# Designing a minibinder against a Flavobacterium lipocalin-like protein

A lysine stands out on one helix of our target, a positive charge among greasy side chains. The target is a lipocalin-like domain-containing protein from Flavobacterium, and we begin with a three-helix binder of 65 residues.

Target sequence: MKFVKTASKLVQITNLKNSVMKKVKILAMAILAISFGACSSDDDSSNNNMGSIAGRYNLTEFNTGAATDFNQDGTASTNQMDESSCYDARRIDFNSDNTFTYDMDYILIDTSTGVAVCADNTVSGTWTATNSVITATYEQENGTEVTLNFVRSNNGRTLTQTTTLTTYPDRNSEGVAYNRVGSVTTVFTKQ

Starting binder: NSFFPDFPPTNDPAARVLQEVVRFLVENGPGNVSAEELERFVMERLDGLSEDEIREFLRLLDEAV

Folding the sequences together gives this model.
């Protein structure tokens, strides 16, 4: 009985992993096709009159690919700051010594229960800038280096970061919280 | 800057693996990664996940494609 149950579990996990690899290969082809079908480049443009980079930038928009009614008030919004106060303290400090601190306040979902709470994660690292783009680099606890890119606009007062393929919080028709796949654009405004 | 790899924080293990796989493909270029390299990269990241987390990752992949 135990041996048969253990062997059935191993087959189920193996089948899951095979299904994962099938979809990952399709994902790889989709990313490749986007690369060939889009003429996309970063131009080095002069950003004269943008002013100093150093300062505190507060999150002012958290824009999701699809509208969500995460606060369940009957009104969906593509700006999740309309749907949750969990983002209200998200901010980036770029220091003149080329260090930065990013308080990444977010919605934490326990996907097994569908319960959501406010959480934060503070990261620190270094930044550089070329033209109108700030490049910030930090190290995750597992040693992985992460690079973030912020586009400066509005005379240096606005930073925009877009991730085309990521997850954001949503709720199903029963009010259960889950991670939805799509794009996220964050907008920060200099204090 | 839609092709810059941005990885906002997440504590959801399946969402984190999705972000890591997308970053790996974008940074290296999908045509520069062999099927064997891709499989190894993905399987290493699944080894730490429960069955429920792998099912969640598969659900995320289904949404992404």
């Amino acid at each position: 009985m135990k041996f048969v149950k253990t062997a059935s579990k191993l087959v189920q996990i193996t089948n899951l992993k095979n299904s994962v690899m099938k979809k990952v290969k399709i994902l790889a082809m989709a990313i490749l096709a986007i690369s060939f079908g889009a003429c996309s480049s970063d131009d080095d443009s002069s950003n004269n009159n943008m002013g100093s980079i150093a300062g505190r930038y507060n999150l002012t928009e958290f824009n999701t690919g699809a509208a969500t009614d995460f606060n369940q008030d009957g009104t969906a919004s593509t700006n999740q700051m309309d749907e949750s106060s969990c983002y209200d303290a998200r901010r980036i400090d770029f220091n003149s010594d080329n260090t930065f601190t990013y308080d990444m306040d977010y919605i934490l979902i326990d996907t097994s229960t569908g319960v959501a709470v406010c959480a934060d994660n503070t990261v620190s690292g270094t930044w550089t800038a070329t033209n109108s783009v700030i490049t910030a680099t930090y190290e995750q606890e597992n040693g992985t280096e992460v690079t973030l890119n912020f586009v400066r606009s509005n005379n240096g007062r606005t930073l925009t970061q877009t991730t085309t393929l990521t997850t954001y919080p949503d709720r199903n028709s029963e009010g259960v919280a889950y991670n939805r796949v799509g794009s996220v654009t964050t907008v920060f405004t200099k204090q | 800057n839609s092709f810059f790899p941005d990885f906002p924080p997440t504590n959801d293990p399946a969402a984190r693996v999705l972000q890591e796989v997308v970053r790996f493909l974008v940074e290296n270029g999908p045509g520069n990664v062999s099927a064997e390299e891709l499989e190894r990269f993905v399987m290493e990241r699944l080894d730490g996940l429960s069955e429920d987390e792998i099912r969640e990752f598969l659900r995320l992949l289904d949404e992404a494609v």

That lysine is K23, and the site extends from its helix onto nearby strands and loops. All structures and binding outcomes here are computational estimates, and none has been measured. Each mutant is built on, and compared with, the best design so far, which we call the template.

## 1. F3M

Q: Binder F3, in the N-terminal loop, rests against target I34 and A38. Does F3M help or harm predicted binding?

A: Neither, really, so the template stands. Methionine only grazes target T164, which suggests that the ring's original contacts are dispensable.

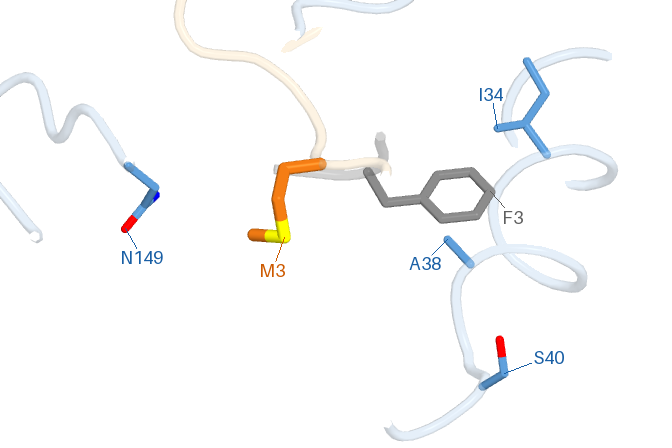
F3M, with the old side chain in gray, the new in orange, and target I34, A38, S40 and N149 in blue. In every panel, a dashed line is a polar contact in that particular model; a bond that most other predictions lack is treated as absent in the text.

## 2. D12S

Q: Binder loop residue D12 lightly brushes target T111 and N179. How does D12S change binding?

A: It erodes predicted binding, and we retain aspartate. Serine still brushes T111 but loses N179, so the longer reach or the charge of aspartate may matter.

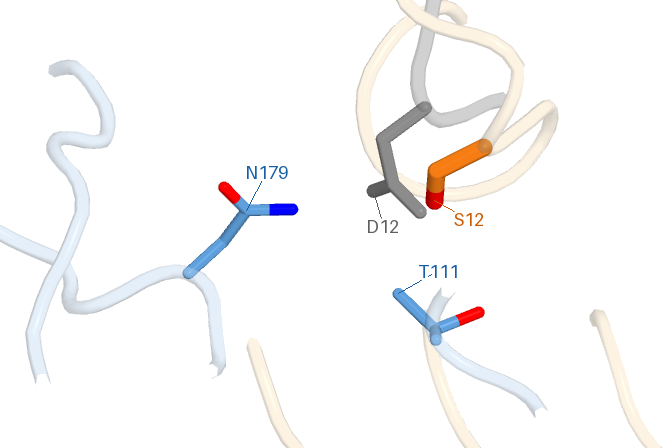
D12S beside target T111 and N179.

## 3. L46F/E56R

Q: Binder L46, in helix 2, leans on target V20, while E56, in helix 3, skims target T111 and N179. Does L46F/E56R give the target a stronger partner than the template?

A: No, a far weaker one by prediction, and we discard it. The binder cannot be placed reliably, leaving no contacts to interpret. Either added bulk or reversed charge could be responsible.

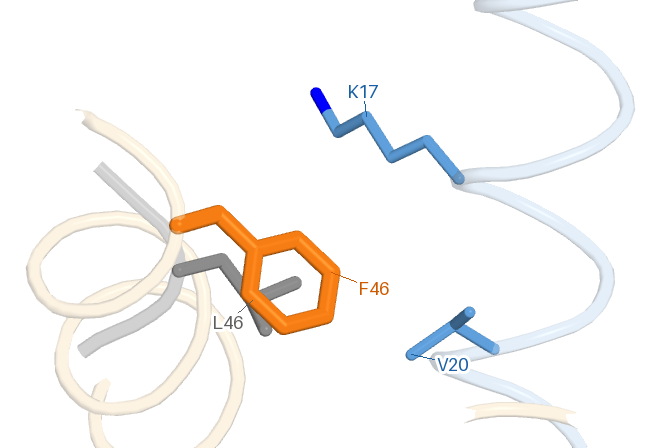
L46F beside target K17 and V20.

## 4. D6Y/E39F

Q: Binder loop residue D6 touches target Q161 and T163, with a backbone hydrogen bond to the latter. E39, in helix 2, meets target M21. Do we keep or toss D6Y/E39F?

A: Toss; modelled binding worsens. Tyrosine loses the hydrogen bond and only skims target V146, L148 and T163, while F39 stays against M21. A poorly seated tyrosine is plausible, but the substitutions are not tested separately.

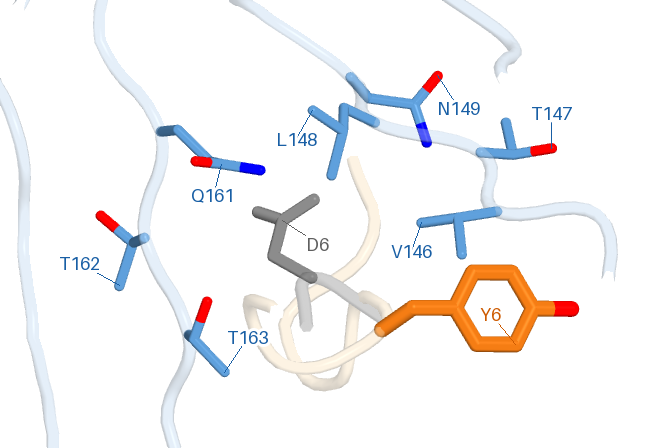
D6Y among target residues including V146, L148, Q161 and T163.

## 5. L38I/L61A

Q: Binder L38, in helix 2, contacts target V24, and L61, in helix 3, nestles among target V20, K23 and V24. Which way does L38I/L61A shift affinity?

A: Downward, the prediction says, so both leucines stay. I38 barely reaches target M21 and V24, and A61 barely reaches K23. Binder D62 settles against K23, but binder E63 loses its hydrogen bond to the backbone of target V181. Thinner hydrophobic cover on the target helix probably contributes.

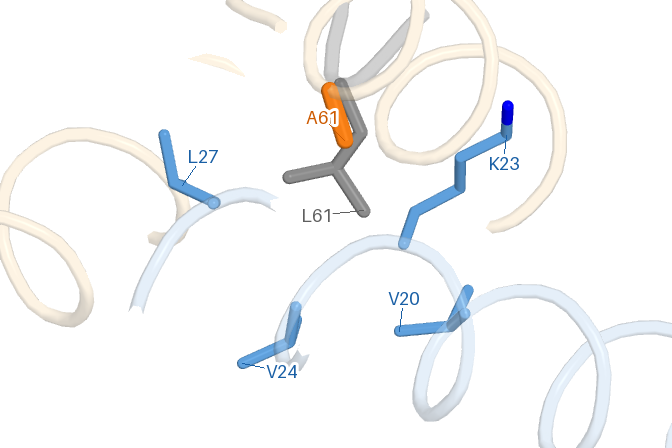
L61A facing target V20, K23, V24 and L27.

## 6. D62E

Q: Binder D62, in helix 3, forms a salt bridge with target K23. Is D62E a help or a harm?

A: Neither, as computed, and the template is unchanged. Glutamate lies against the lysine without the salt bridge. Perhaps that contact compensates, or the bridge contributes little.

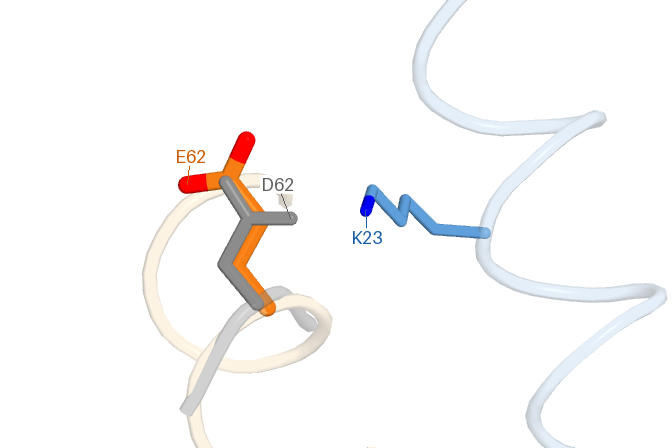
D62E next to target K23.

## 7. E20K/E56Q

Q: Binder E20, in helix 1, has no consistent target partner, and E56 just reaches target T111 and N179. What does E20K/E56Q do to binding?

A: It sharply erodes predicted binding, so both glutamates remain. Neither new residue holds a contact, and hydrogen bonds vanish between binder D6 and target T163 and between binder R59 and the backbone of target N179. Local contacts explain little, though the more positive charge may shift the binder.

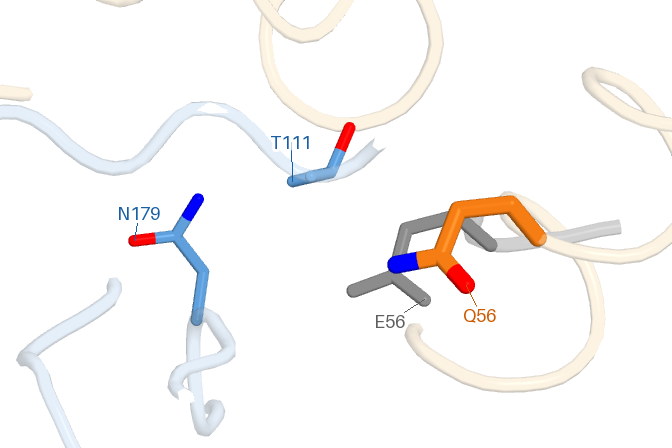
E56Q near target T111 and N179.

## 8. E63N

Q: Binder E63, in helix 3, lies against target V181 and hydrogen-bonds to its backbone. Does E63N make a stronger partner?

A: No, a much weaker one is predicted, and we reject it. Asparagine touches V181 but loses the bond, plausibly because it is shorter and uncharged. Binder D6 also loses its bond to target T163, and binder A64 leaves target L165.

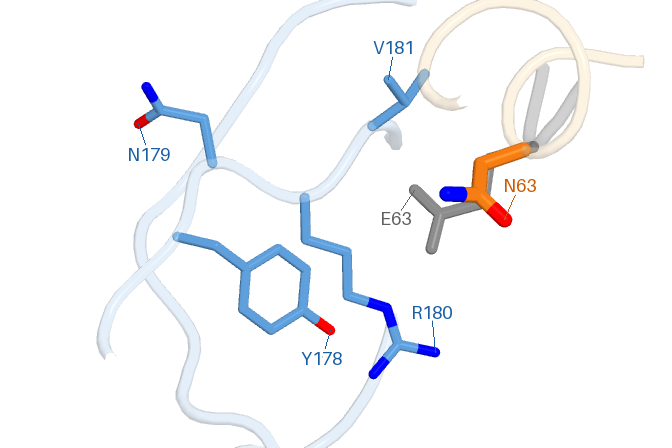
E63N with target Y178, N179, R180 and V181.

## 9. A15L/E39F

Q: Binder A15, in helix 1, touches target T167, and E39 touches target M21. Should we keep A15L/E39F or toss it?

A: Keep; predicted binding improves, and this mutant becomes the template. Leucine spans target T167 and N179, while F39 remains on M21. Binder D6 trades its bond to target T163 for bonds to Q161 and T166, binder R23 gains target T144, and binder A64 loses target L165.

Leucine may fill space that alanine leaves empty. E39F also appears in the unfavorable mutant 4, which hints at a role for leucine without isolating it.

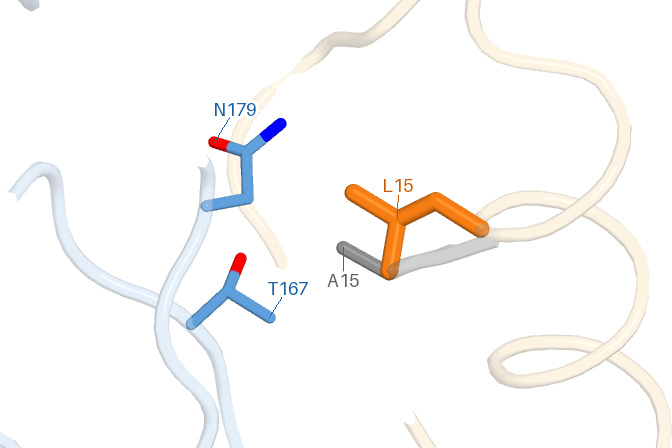
A15L beside target T167 and N179.

## 10. F3Y/D6P

Q: Binder F3 now contacts target I31, I34 and T164. D6 touches target L148 and T163 and bonds to Q161 and T166. In which direction does F3Y/D6P move affinity?

A: Neither; computed affinity is about the same, and the template stays. Tyrosine finds no lasting partner, and proline rests on target V146 without those bonds. Binder F7 and V22 gain target T167 and I31, respectively, which may offset the losses.

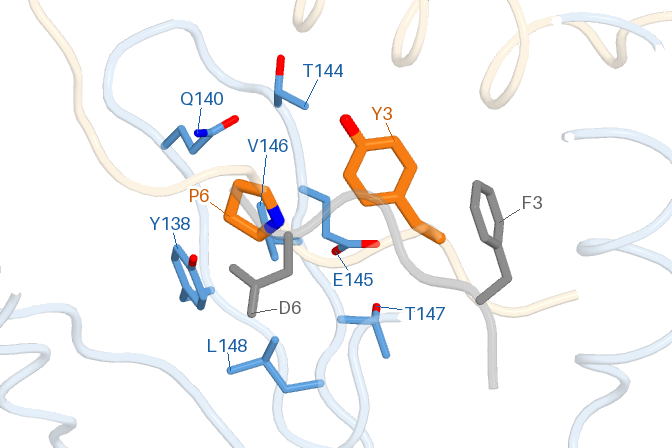
D6P and F3Y with target residues including Y138, Q140, V146 and L148.

## 11. F4L/P30A

Q: Binder F4 grazes target T147, T163 and L165. P30, in the loop after helix 1, sits against target A28, I31 and L32. Does F4L/P30A help or harm?

A: It harms predicted binding and is dropped. L4 settles on T147, while A30 keeps A28 and L32 but loses I31. Binder F7 replaces L15 against target T167. Losing proline's rigidity could matter, as could rearranging the N-terminal loop.

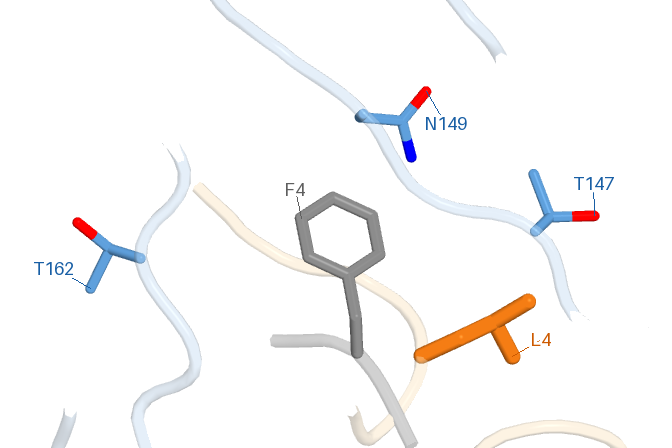
F4L near target T147, N149 and T162.

## 12. N1Q

Q: N1, at the binder's tip, makes no persistent target contact. How does N1Q affect binding?

A: It leaves modelled binding as it is, and we do not adopt it. Glutamine brushes target A38, S40, N149, V151 and T162, apparently too lightly to count.

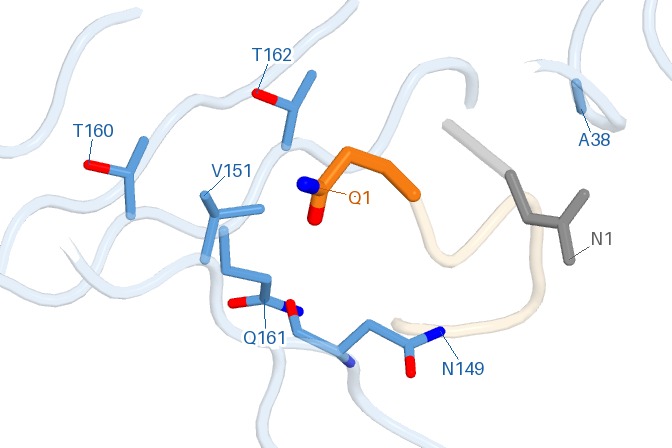
N1Q with target residues including A38, N149, V151 and T162.

## 13. L61M/E63I

Q: Binder L61 sits among target V20, K23 and V24. E63 touches target R180 and V181 and bonds to the V181 backbone. Does L61M/E63I offer the target a stronger partner?

A: No, the expected partner is far weaker, and we discard it. No dependable bound arrangement emerges. Isoleucine's side chain cannot hydrogen-bond, which fits the lesson of E63N, but methionine may share the blame.

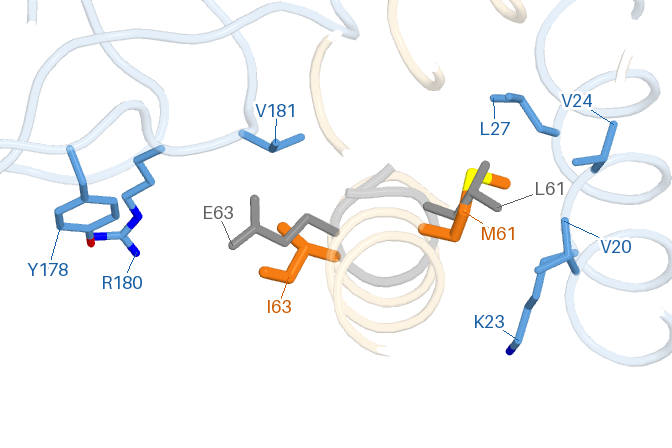
L61M and E63I with target residues including V20, K23, V24, R180 and V181.

## 14. D6Q/L15Q

Q: Binder D6 bonds to target Q161 and T166 and touches L148 and T163, while L15 covers target T167 and N179. Is D6Q/L15Q one to keep or toss?

A: Toss; computed binding worsens greatly. Q6 meets target M104 and L148, keeping the backbone bond to T166 but losing Q161. Q15 retains both neighbors and hydrogen-bonds to them, and binder F7 gains T167. The new bonds may not repay the cost of stripping water from glutamine, although neither substitution is isolated.

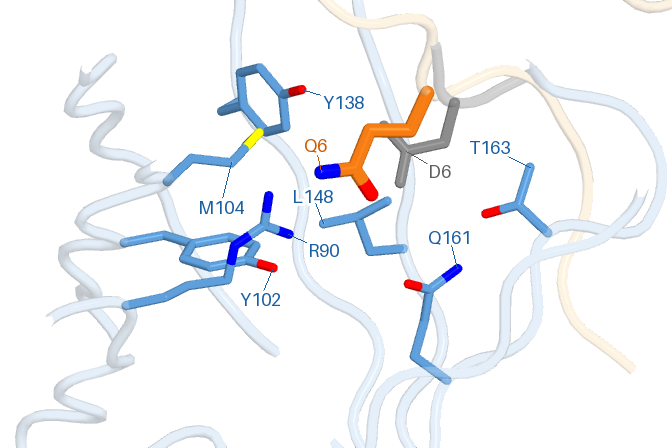
D6Q among target residues including M104, L148, Q161 and T163.

## 15. L60M

Q: Binder L60, in helix 3, presses against target V181. Which way does L60M send affinity?

A: Upward; predicted affinity rises, and this mutant becomes the template. Methionine still contacts V181, and the differences lie elsewhere. Binder F4 gains a backbone-to-backbone hydrogen bond with target L165 and contact with T166, and binder P5 meets target T163. Binder D6 loses its bonds to target Q161 and T166, and binder V22 leaves L165. Methionine's flexibility may let the binder settle differently, but its own contacts do not explain the gain.

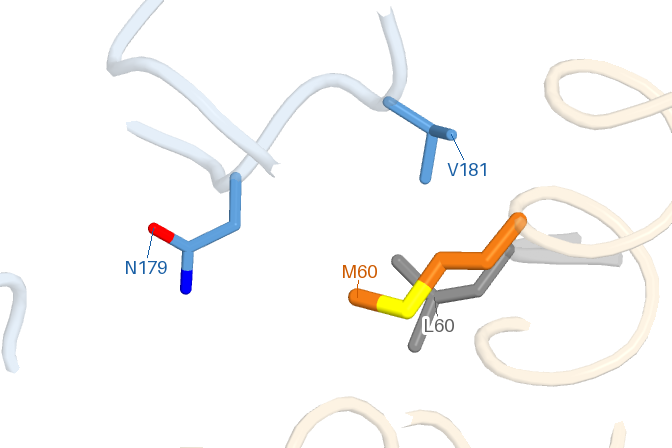
L60M beside target N179 and V181.

## 16. M43D/E63V

Q: Binder M43, in helix 2, lies across target K17 and M21, while E63 touches and bonds to target V181. Does M43D/E63V help binding or harm it?

A: It harms predicted binding severely, and the template stands. D43 forms a salt bridge with K17 but leaves M21, and V63 touches V181 without the hydrogen bond. Binder S2 and F4 lose their backbone pairing with target T164 and L165, and F4 no longer rests on L165. The missing V181 bond is again a likely contributor, though M43D may add to the damage.

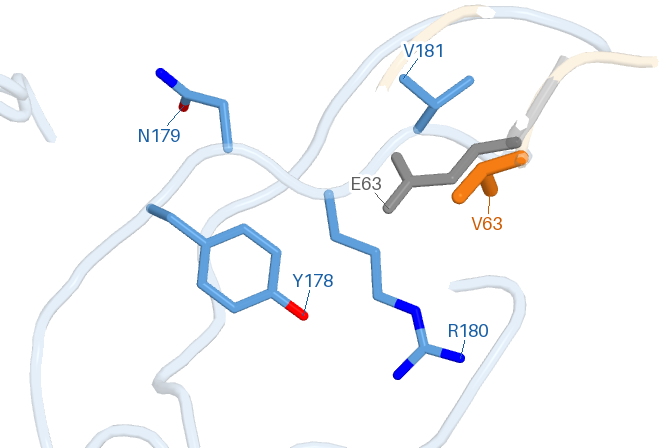
E63V with target Y178, N179, R180 and V181.

## What this target wants

The best design is mutant 15, which carries A15L/E39F/L60M. It is predicted to bind far better than the starting design, with a confidently modelled interface.

Final binder: NSFFPDFPPTNDPALRVLQEVVRFLVENGPGNVSAEELFRFVMERLDGLSEDEIREFLRMLDEAV

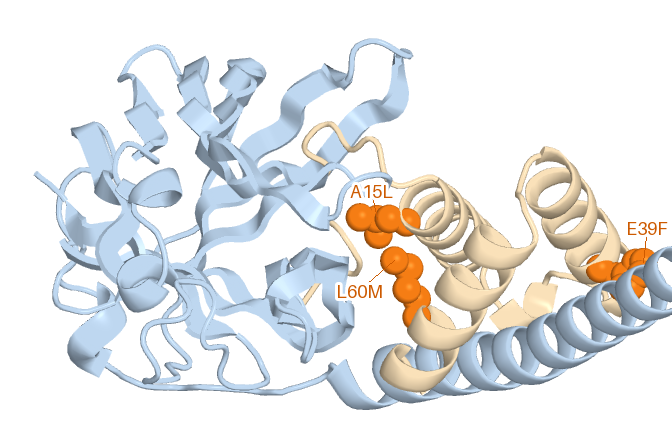
The final complex, with the target in pale blue, the binder in pale orange and the side chains changed by A15L/E39F/L60M as orange spheres.

Along the target helix, the predictions favor hydrophobic cover from binder P30, L38, M43, L46 and L61, although each is tested only in paired substitutions. Binder F39 is accommodated beside target M21, and either acidic residue at binder position 62 suits target K23.

On the target strands, they favor glutamate at binder position 63, bonding to the backbone of target V181, and methionine over leucine at 60. Near target N179, they prefer aspartate to serine at binder position 12 and, less certainly, a leucine at 15. The binder's N-terminal backbone pairs with target T164 and L165, while side chains at binder positions 1, 3 and 6 tolerate some variation.

The predictions argue most clearly against replacing binder E63. With the caution due to paired substitutions, they also disfavor trimming the hydrophobic face, making position 15 polar, and removing negative charge at binder positions 20 and 56.